Designing an antibody Fv against a bacterial cytoplasmic protein

The target is a bacterial cytoplasmic protein, or possibly one domain of it. The binding site is largely helical, with adjoining loops, and mixes aromatic and charged side chains.

Target sequence: MEALFDPRDLLELAAARMPFGKYRGWLLIDLPEPYVVWFARQGFPEGKLGRMLQALYEIKANGLEALFDPLREPFRPHEKRR

Starting antibody: VH: EVQLVQSGAEVKKPGESLKISCQAFGYNFKRSPMEWIRQMPGQGLEWIGLIYTARSLINYNENFKGQATLSADKSSSTAYLQWSSLKASDTAMYFCARGNLSGTRGGGFAYWGQGTMVTVSS VL: DVVMTQTPLSLPVTPGEPASISCTSGQSLVNDGGNTPLHWYLQKPGQSPKLLIYKGSNRASGVPDRFSGSGSGTDFTLKISRVEAEDVGVYFCSQNLQPPETFGQGTKLEIK

Here is the predicted structure of the unmutated complex.
Amino acid sequence: MEALFDPRDLLELAAARMPFGKYRGWLLIDLPEPYVVWFARQGFPEGKLGRMLQALYEIKANGLEALFDPLREPFRPHEKRR
Amino acid sequence: EVQLVQSGAEVKKPGESLKISCQAFGYNFKRSPMEWIRQMPGQGLEWIGLIYTARSLINYNENFKGQATLSADKSSSTAYLQWSSLKASDTAMYFCARGNLSGTRGGGFAYWGQGTMVTVSS
Amino acid sequence: DVVMTQTPLSLPVTPGEPASISCTSGQSLVNDGGNTPLHWYLQKPGQSPKLLIYKGSNRASGVPDRFSGSGSGTDFTLKISRVEAEDVGVYFCSQNLQPPETFGQGTKLEIK
């Protein structure tokens, strides 16, 4: 992985949700890998979403999904689930 | 320079099996899926399937499930197509092609191997 | 499977004149991100296919500007503004909206 990861960019990616399509509302980091691969084959959209999806693709290709684990919001005993 | 180099032409008899190779140069082999397409004599292109070695993802055209097997060797950057129990109707030119990543050429097959002619005759 | 239908299947053209090839898909070709997963290839005699147009209207690197792609939804067109002798071969459209990827039957362009 040759791109610099700004910690703020990784945090933003881990919180972002898919704004459209058949997985609308899913966290980007939870998108099924076959979907991400086929979306990449077709071309990601222009702009910020496309850059985040490209970063997600690269992280998955390098087997680095564990980078997201500490960035997920844990369920707390007093917190309602969303 | 991206280049896909396929193994040489083969002449087979019905019932025999096939294994052809496609060696990739000039890019990170595991970053892009490798895909296989065949062309029977005359015209017409048929997608056989896709292998994405980074995540061990393989997706076959249903028409060839049970006949075609895709595999890859990451250490040699080589993809393989195997075909069991060949029939005369499997006579075709077999191509590998690089599955595109998003970017300047997203969506289409920008890079193709030179093709491997497979002739199946009694 | 998404069926791709090309017309005409044979296209004799006088050099210097325009040519047009139609490709119709069995369903709308728009992915979730708004891209059009429709591509055009030229296969010259004895060669592998070569990408001409990707995502409906984008010329691939090295493709002359006499080639253009247009259309949306289910109806797509490849145009050659002035056919040259080097343009002889078989033209294919293809879709990769969903597997299996599928191709049109091909249009053989020939010089009259």

HC and LC mark the antibody's heavy and light chains, each numbered sequentially, and residues without a chain label belong to the target. At the start, the HC meets a helical surface that includes Glu33, Val37, Tyr57 and Ala61. The LC reaches Gln42 and the loop from Phe20 to Lys22, and both chains contact Trp38 and Arg41.

Every structure and change in binding described here comes from a computer model's assessment of predicted interfaces, not from measurement. Each round is compared with the incumbent, the leading design at that point.

Round 1. Problem: What happens on changing LC Asp32 to Phe, in CDR-L1? Solution: Predicted binding is sharply reduced, and the starting design remains the incumbent. The aspartate rests against Phe20 and Gly21 and hydrogen bonds to Tyr35 and the Lys22 backbone. Phenylalanine cannot make those bonds, which may explain the loss, but the variant's pose is too uncertain for its contacts to be read.

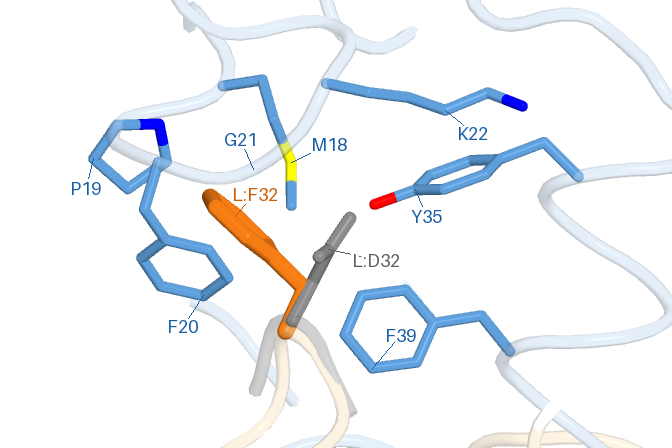
LC Asp32 to Phe, laid onto the earlier design's pose near Phe20, Gly21, Lys22 and Tyr35, with the old side chain gray, the new one orange and target residues blue. Only one of the repeated predictions is pictured each time, with dashes for its possible hydrogen bonds; the text goes by what most predictions agree on, which may be fewer bonds.

Round 2. Problem: How does the design respond to LC Pro37 to Gln, also in CDR-L1? Solution: The modelled interface improves, and the substitution is kept. Both side chains lie against Gln42, so the local contact does not explain the gain. Elsewhere, HC Leu50 reaches Arg41, HC Tyr52 reaches Ala61 and HC Leu57 reaches Glu33, while LC Asn35 and LC Asn96 lose hydrogen bonds to the target backbone. Removing the rigid proline may let the Fv settle differently.

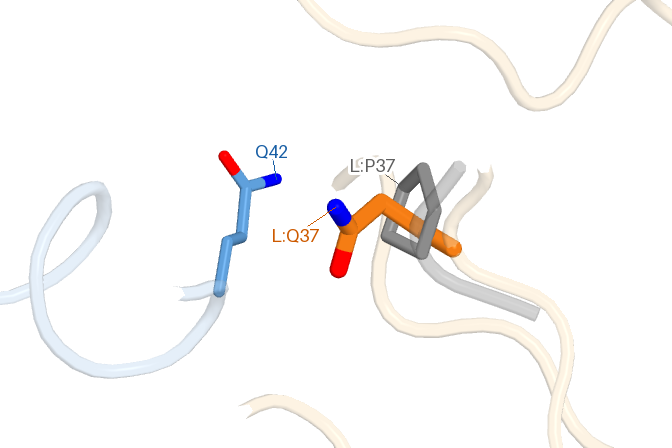
LC Pro37 to Gln, beside Gln42.

Round 3. Problem: What follows from HC Gly106 to Trp, in CDR-H3? Solution: Predicted binding is reduced, so the incumbent stays. The glycine only grazes Gln42, and the tryptophan finds no lasting partner. Next door, HC Gly107 loses a backbone hydrogen bond to Arg41, and the contacts of HC Leu50 with Arg41 and HC Arg55 with Glu33 loosen. The loop may depend on glycine's small size or flexibility.

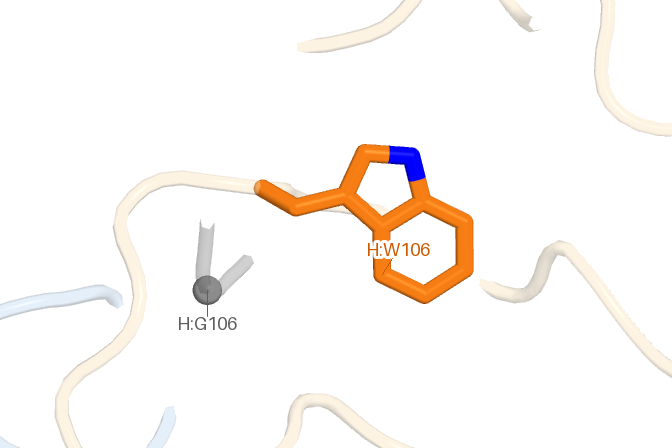
HC Gly106 to Trp, with no target residue near enough to draw.

Round 4. Problem: What is the joint effect of HC Phe109 to Leu in CDR-H3, LC Lys55 to Ser in CDR-L2 and LC Asn96 to Asp in CDR-L3? Solution: Predicted binding is essentially unchanged, and none is adopted. The leucine preserves phenylalanine's contact with Arg41, and the aspartate adds a salt bridge to that arginine. The serine, however, gives up lysine's hydrogen bond to the Gln42 backbone. Gains and losses may cancel, though the individual effects cannot be separated.

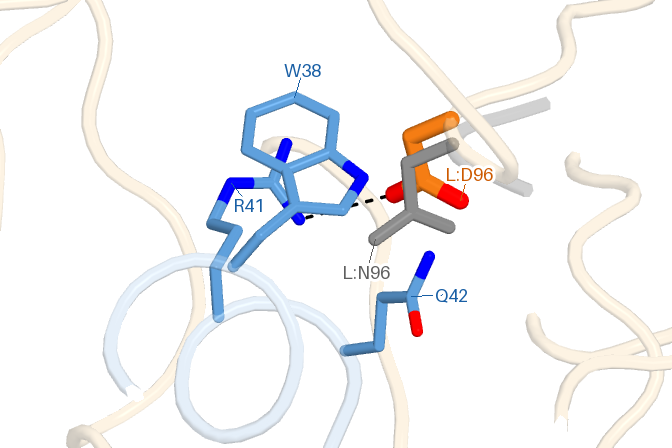
LC Asn96 to Asp, with Trp38, Arg41 and Gln42.

Round 5. Problem: How does HC Tyr52 to Trp, in CDR-H2, fare? Solution: Predicted binding is improved, and this variant becomes the incumbent. The tyrosine lies against Val37, Tyr57 and Ala61. Tryptophan keeps those partners, extends to Glu33 and Lys60, and hydrogen bonds to Tyr57. Its larger ring system probably covers this helical patch more fully, outweighing a lost contact between HC Leu50 and Arg41.

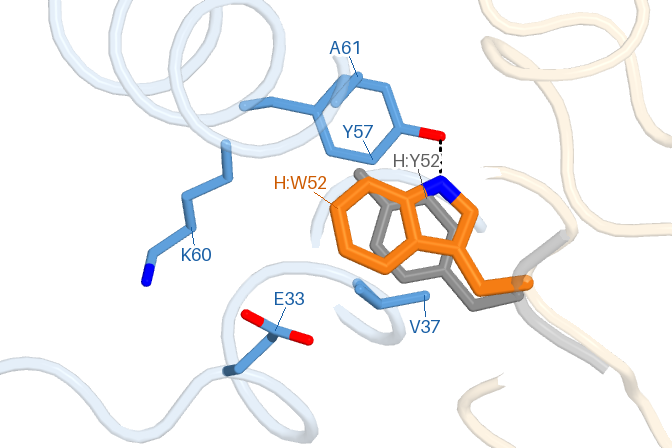
HC Tyr52 to Trp, among Glu33, Val37, Tyr57, Lys60 and Ala61.

Round 6. Problem: What does HC Ser102 to Pro do in CDR-H3? Solution: The modelled interface holds about level, and serine stays. Neither residue engages the target consistently. Some contacts slip, including HC Leu101 with Tyr57 and HC Thr104 with Glu46, apparently at little cost.

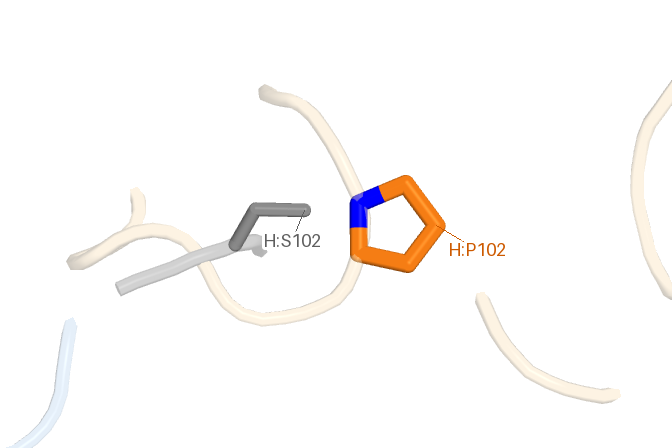
HC Ser102 to Pro, with no target residue within drawing range.

Round 7. Problem: What comes of HC Gly99 to Arg, at the base of CDR-H3? Solution: The modelled interface deteriorates, and the substitution is dropped. Glycine makes no regular target contact, whereas the arginine presses its positive charge close to Arg41. HC Trp47 and HC Leu50 both lose touch with Trp38. Crowding is a plausible cause, probably compounded by charge repulsion.

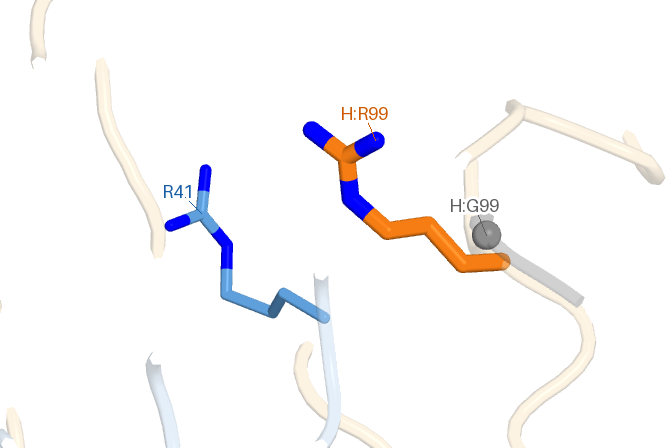
HC Gly99 to Arg, next to Arg41.

Round 8. Problem: How does LC Asp32 to Glu affect the design? Solution: Predicted binding is effectively unchanged, leaving the incumbent in place. Glutamate reproduces the contacts with Phe20 and Gly21 and the hydrogen bonds to Tyr35 and the Lys22 backbone. Together with round 1, this suggests that the hydrogen-bonding acidic group matters more than its exact reach.

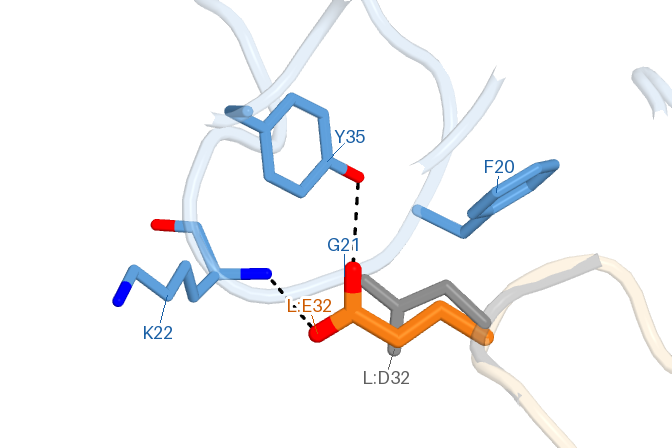
LC Asp32 to Glu, with Phe20, Gly21, Lys22 and Tyr35.

Round 9. Problem: What results from LC Glu101 to Tyr, in CDR-L3? Solution: The modelled interface deteriorates badly, and glutamate is retained. It sits against Trp38 and forms a salt bridge with Arg41, while the tyrosine merely brushes Arg41. HC Trp47 and HC Leu50 also come away from Trp38. A bulky neutral ring seems both to forfeit the charge pairing and to disturb the surrounding fit.

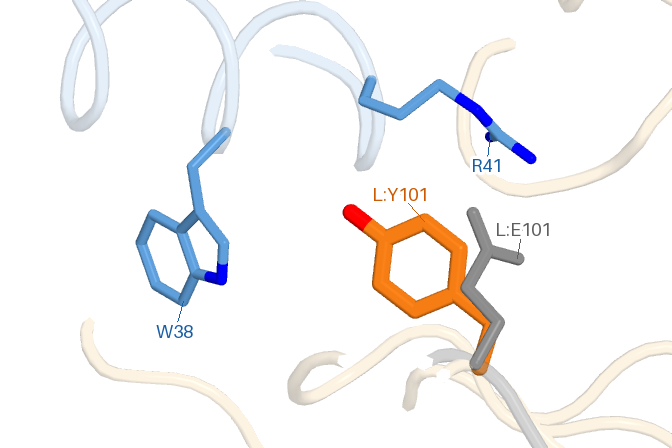
LC Glu101 to Tyr, near Trp38 and Arg41.

Round 10. Problem: Where does LC Leu97 to Pro, in CDR-L3, leave the design? Solution: Predicted binding stays about the same, so the proline is not taken up. Leucine hydrogen bonds through its backbone to Trp38 and Gln42, and proline keeps the bond to Gln42. LC Glu101 also loses its contact with Trp38. Since this position works through its backbone, side-chain identity may matter relatively little.

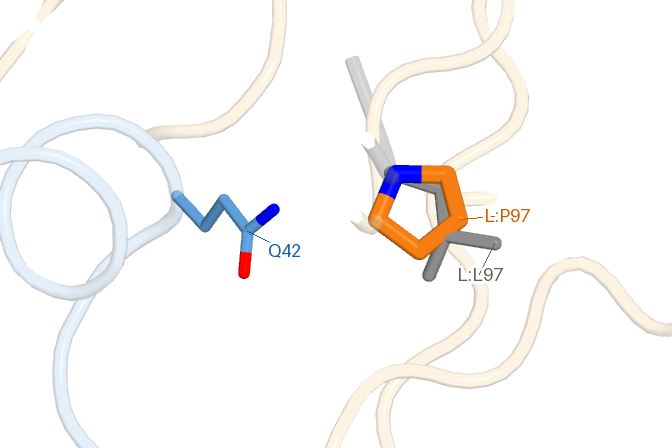
LC Leu97 to Pro, beside Gln42.

Round 11. Problem: What happens when HC Gly99 to Leu, LC Asn96 to Trp and LC Leu97 to Lys come together? Solution: Predicted binding is greatly reduced, and all are discarded. The new leucine and tryptophan both press against Arg41. Both LC positions keep their backbone hydrogen bonds to Gln42 but lose those to Trp38, which also parts from HC Trp47 and HC Leu50. No single substitution can be blamed, but the resemblance to round 7 suggests that even uncharged bulk may crowd this region.

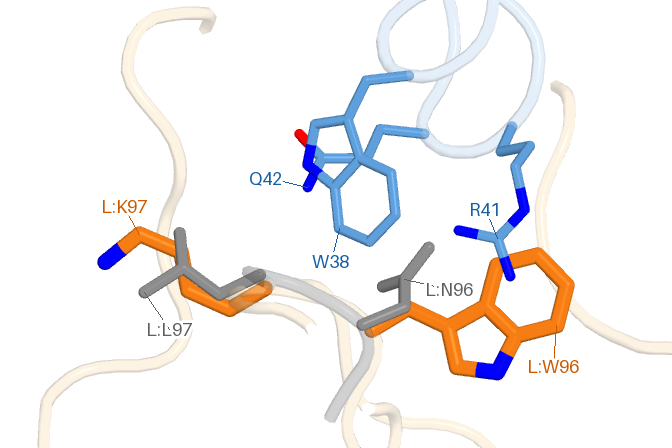
LC Asn96 to Trp and LC Leu97 to Lys, with Trp38, Arg41 and Gln42.

Round 12. Problem: What is the effect of HC Phe109 to Asp? Solution: There is no appreciable change in predicted binding, and the incumbent stands. The ring's contact with Arg41 gives way to a salt bridge. Arginine offers both a surface to lie against and a charge to pair with, and here these seem to be worth about the same.

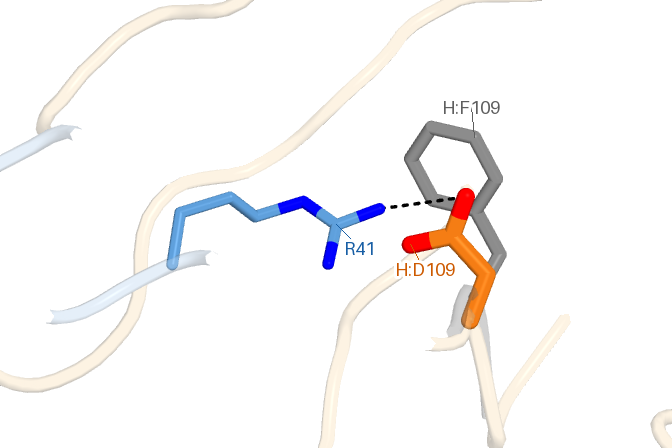
HC Phe109 to Asp, next to Arg41.

Round 13. Problem: How do HC Arg55 to Lys in CDR-H2, with LC Asp32 to Glu and LC Asn35 to Gln in CDR-L1, perform together? Solution: Predicted binding is improved, and all three pass into the new incumbent. Lysine keeps arginine's salt bridges with Glu33 and Glu65 and adds a hydrogen bond to the Lys60 backbone. The glutamate preserves aspartate's contacts. Where asparagine only skims Pro45, glutamine lightly touches the stretch from Gln42 to Pro45. A few contacts fade, including HC Trp47 with Trp38. Because the glutamate alone made no difference in round 8, the gain probably involves one or both of the others, or the combination.

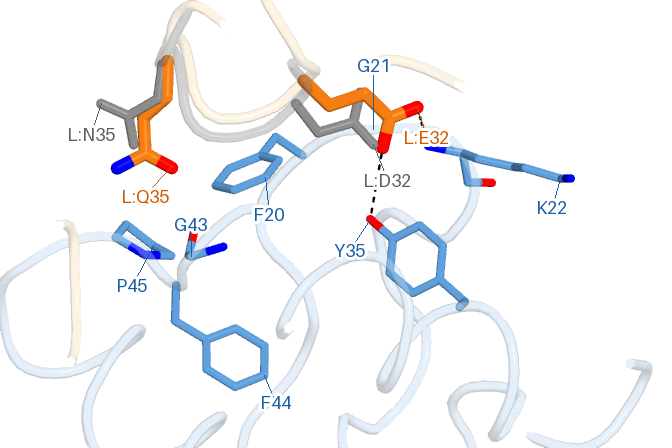
LC Asp32 to Glu and LC Asn35 to Gln, with Phe20 to Lys22, Tyr35 and Gly43 to Pro45.

Round 14. Problem: What follows from HC Leu57 to Asn in CDR-H2, LC Asn31 to Gly in CDR-L1 and LC Pro99 to Tyr in CDR-L3? Solution: The modelled interface deteriorates severely, so the set is rejected. Leucine's snug fit against Glu33, Pro34 and Val37 shrinks to a hydrogen bond with Glu33, and the glycine loses asparagine's hydrogen bond to Gln42. The tyrosine keeps proline's contact with Trp38 and reaches Arg41, but HC Leu50 leaves Trp38, and HC Gly107 and HC Phe109 lose contacts with Arg41. Any of the substitutions could contribute.

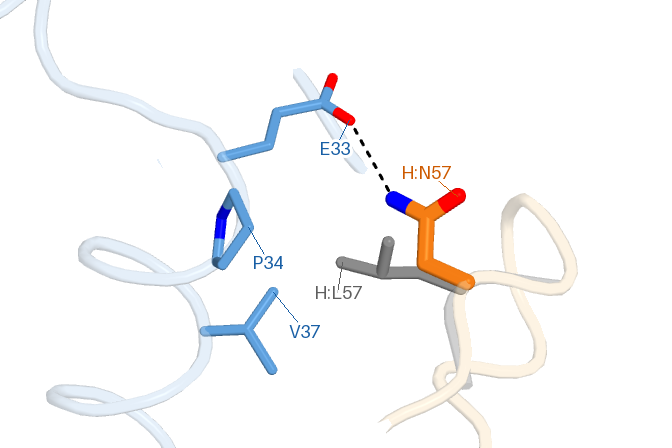
HC Leu57 to Asn, beside Glu33, Pro34 and Val37.

Round 15. Problem: What does HC Arg105 to Lys bring to CDR-H3? Solution: Predicted binding is practically unchanged, and arginine stays. Neither side chain has a persistent target partner, so exchanging one positive residue for another probably leaves the interface undisturbed.

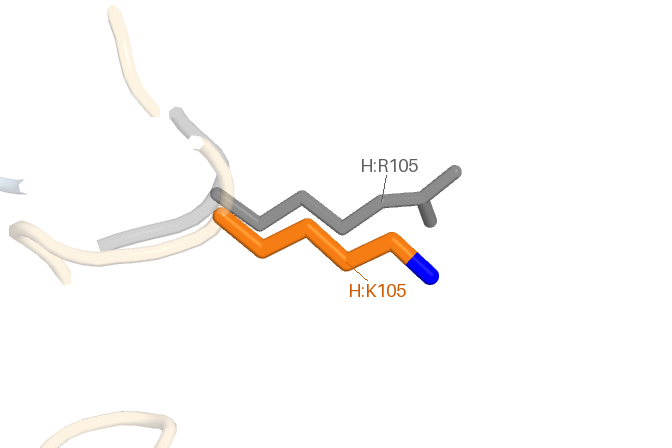
HC Arg105 to Lys, with no target residue close enough to show.

The best design overall is the incumbent from round 13, carrying HC Tyr52 to Trp, HC Arg55 to Lys, LC Asp32 to Glu, LC Asn35 to Gln and LC Pro37 to Gln. Its predicted binding is much improved over the start, and its interface is modelled with confidence.

Final antibody: VH: EVQLVQSGAEVKKPGESLKISCQAFGYNFKRSPMEWIRQMPGQGLEWIGLIWTAKSLINYNENFKGQATLSADKSSSTAYLQWSSLKASDTAMYFCARGNLSGTRGGGFAYWGQGTMVTVSS VL: DVVMTQTPLSLPVTPGEPASISCTSGQSLVNEGGQTQLHWYLQKPGQSPKLLIYKGSNRASGVPDRFSGSGSGTDFTLKISRVEAEDVGVYFCSQNLQPPETFGQGTKLEIK

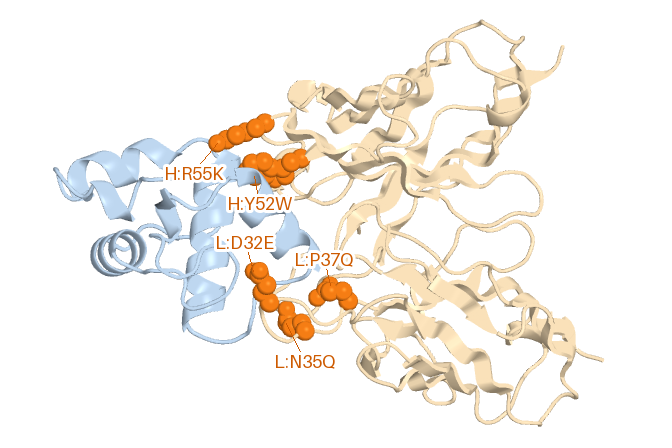
The whole final complex, with the target pale blue, the binder pale orange and side chains that differ from the start as orange spheres.

On the target's helical patch around Val37, Tyr57 and Ala61, the predictions favor a large aromatic at HC position 52, with tryptophan ahead of tyrosine. The best design flanks it with hydrophobic HC Leu57 and positive HC Lys55, which pairs with Glu33 and Glu65. They also favor an acid at LC position 101 for Arg41, and either aspartate or glutamate at LC position 32 for Tyr35 and the Lys22 backbone. Around Gln42, they prefer glutamine to proline at LC position 37, amid hydrogen bonds from LC Asn31, LC Lys55 and the CDR-L3 backbone.

HC positions 102, 105 and 109 and LC position 97 tolerate the single substitutions tried, without predicted gain. The predictions argue against replacing the acids at LC positions 32 and 101 with aromatics, enlarging HC Gly99 or HC Gly106, and bringing positive charge close to Arg41. Several setbacks share the loss of HC Leu50's contact with Trp38, so the predictions appear to favor keeping that contact intact.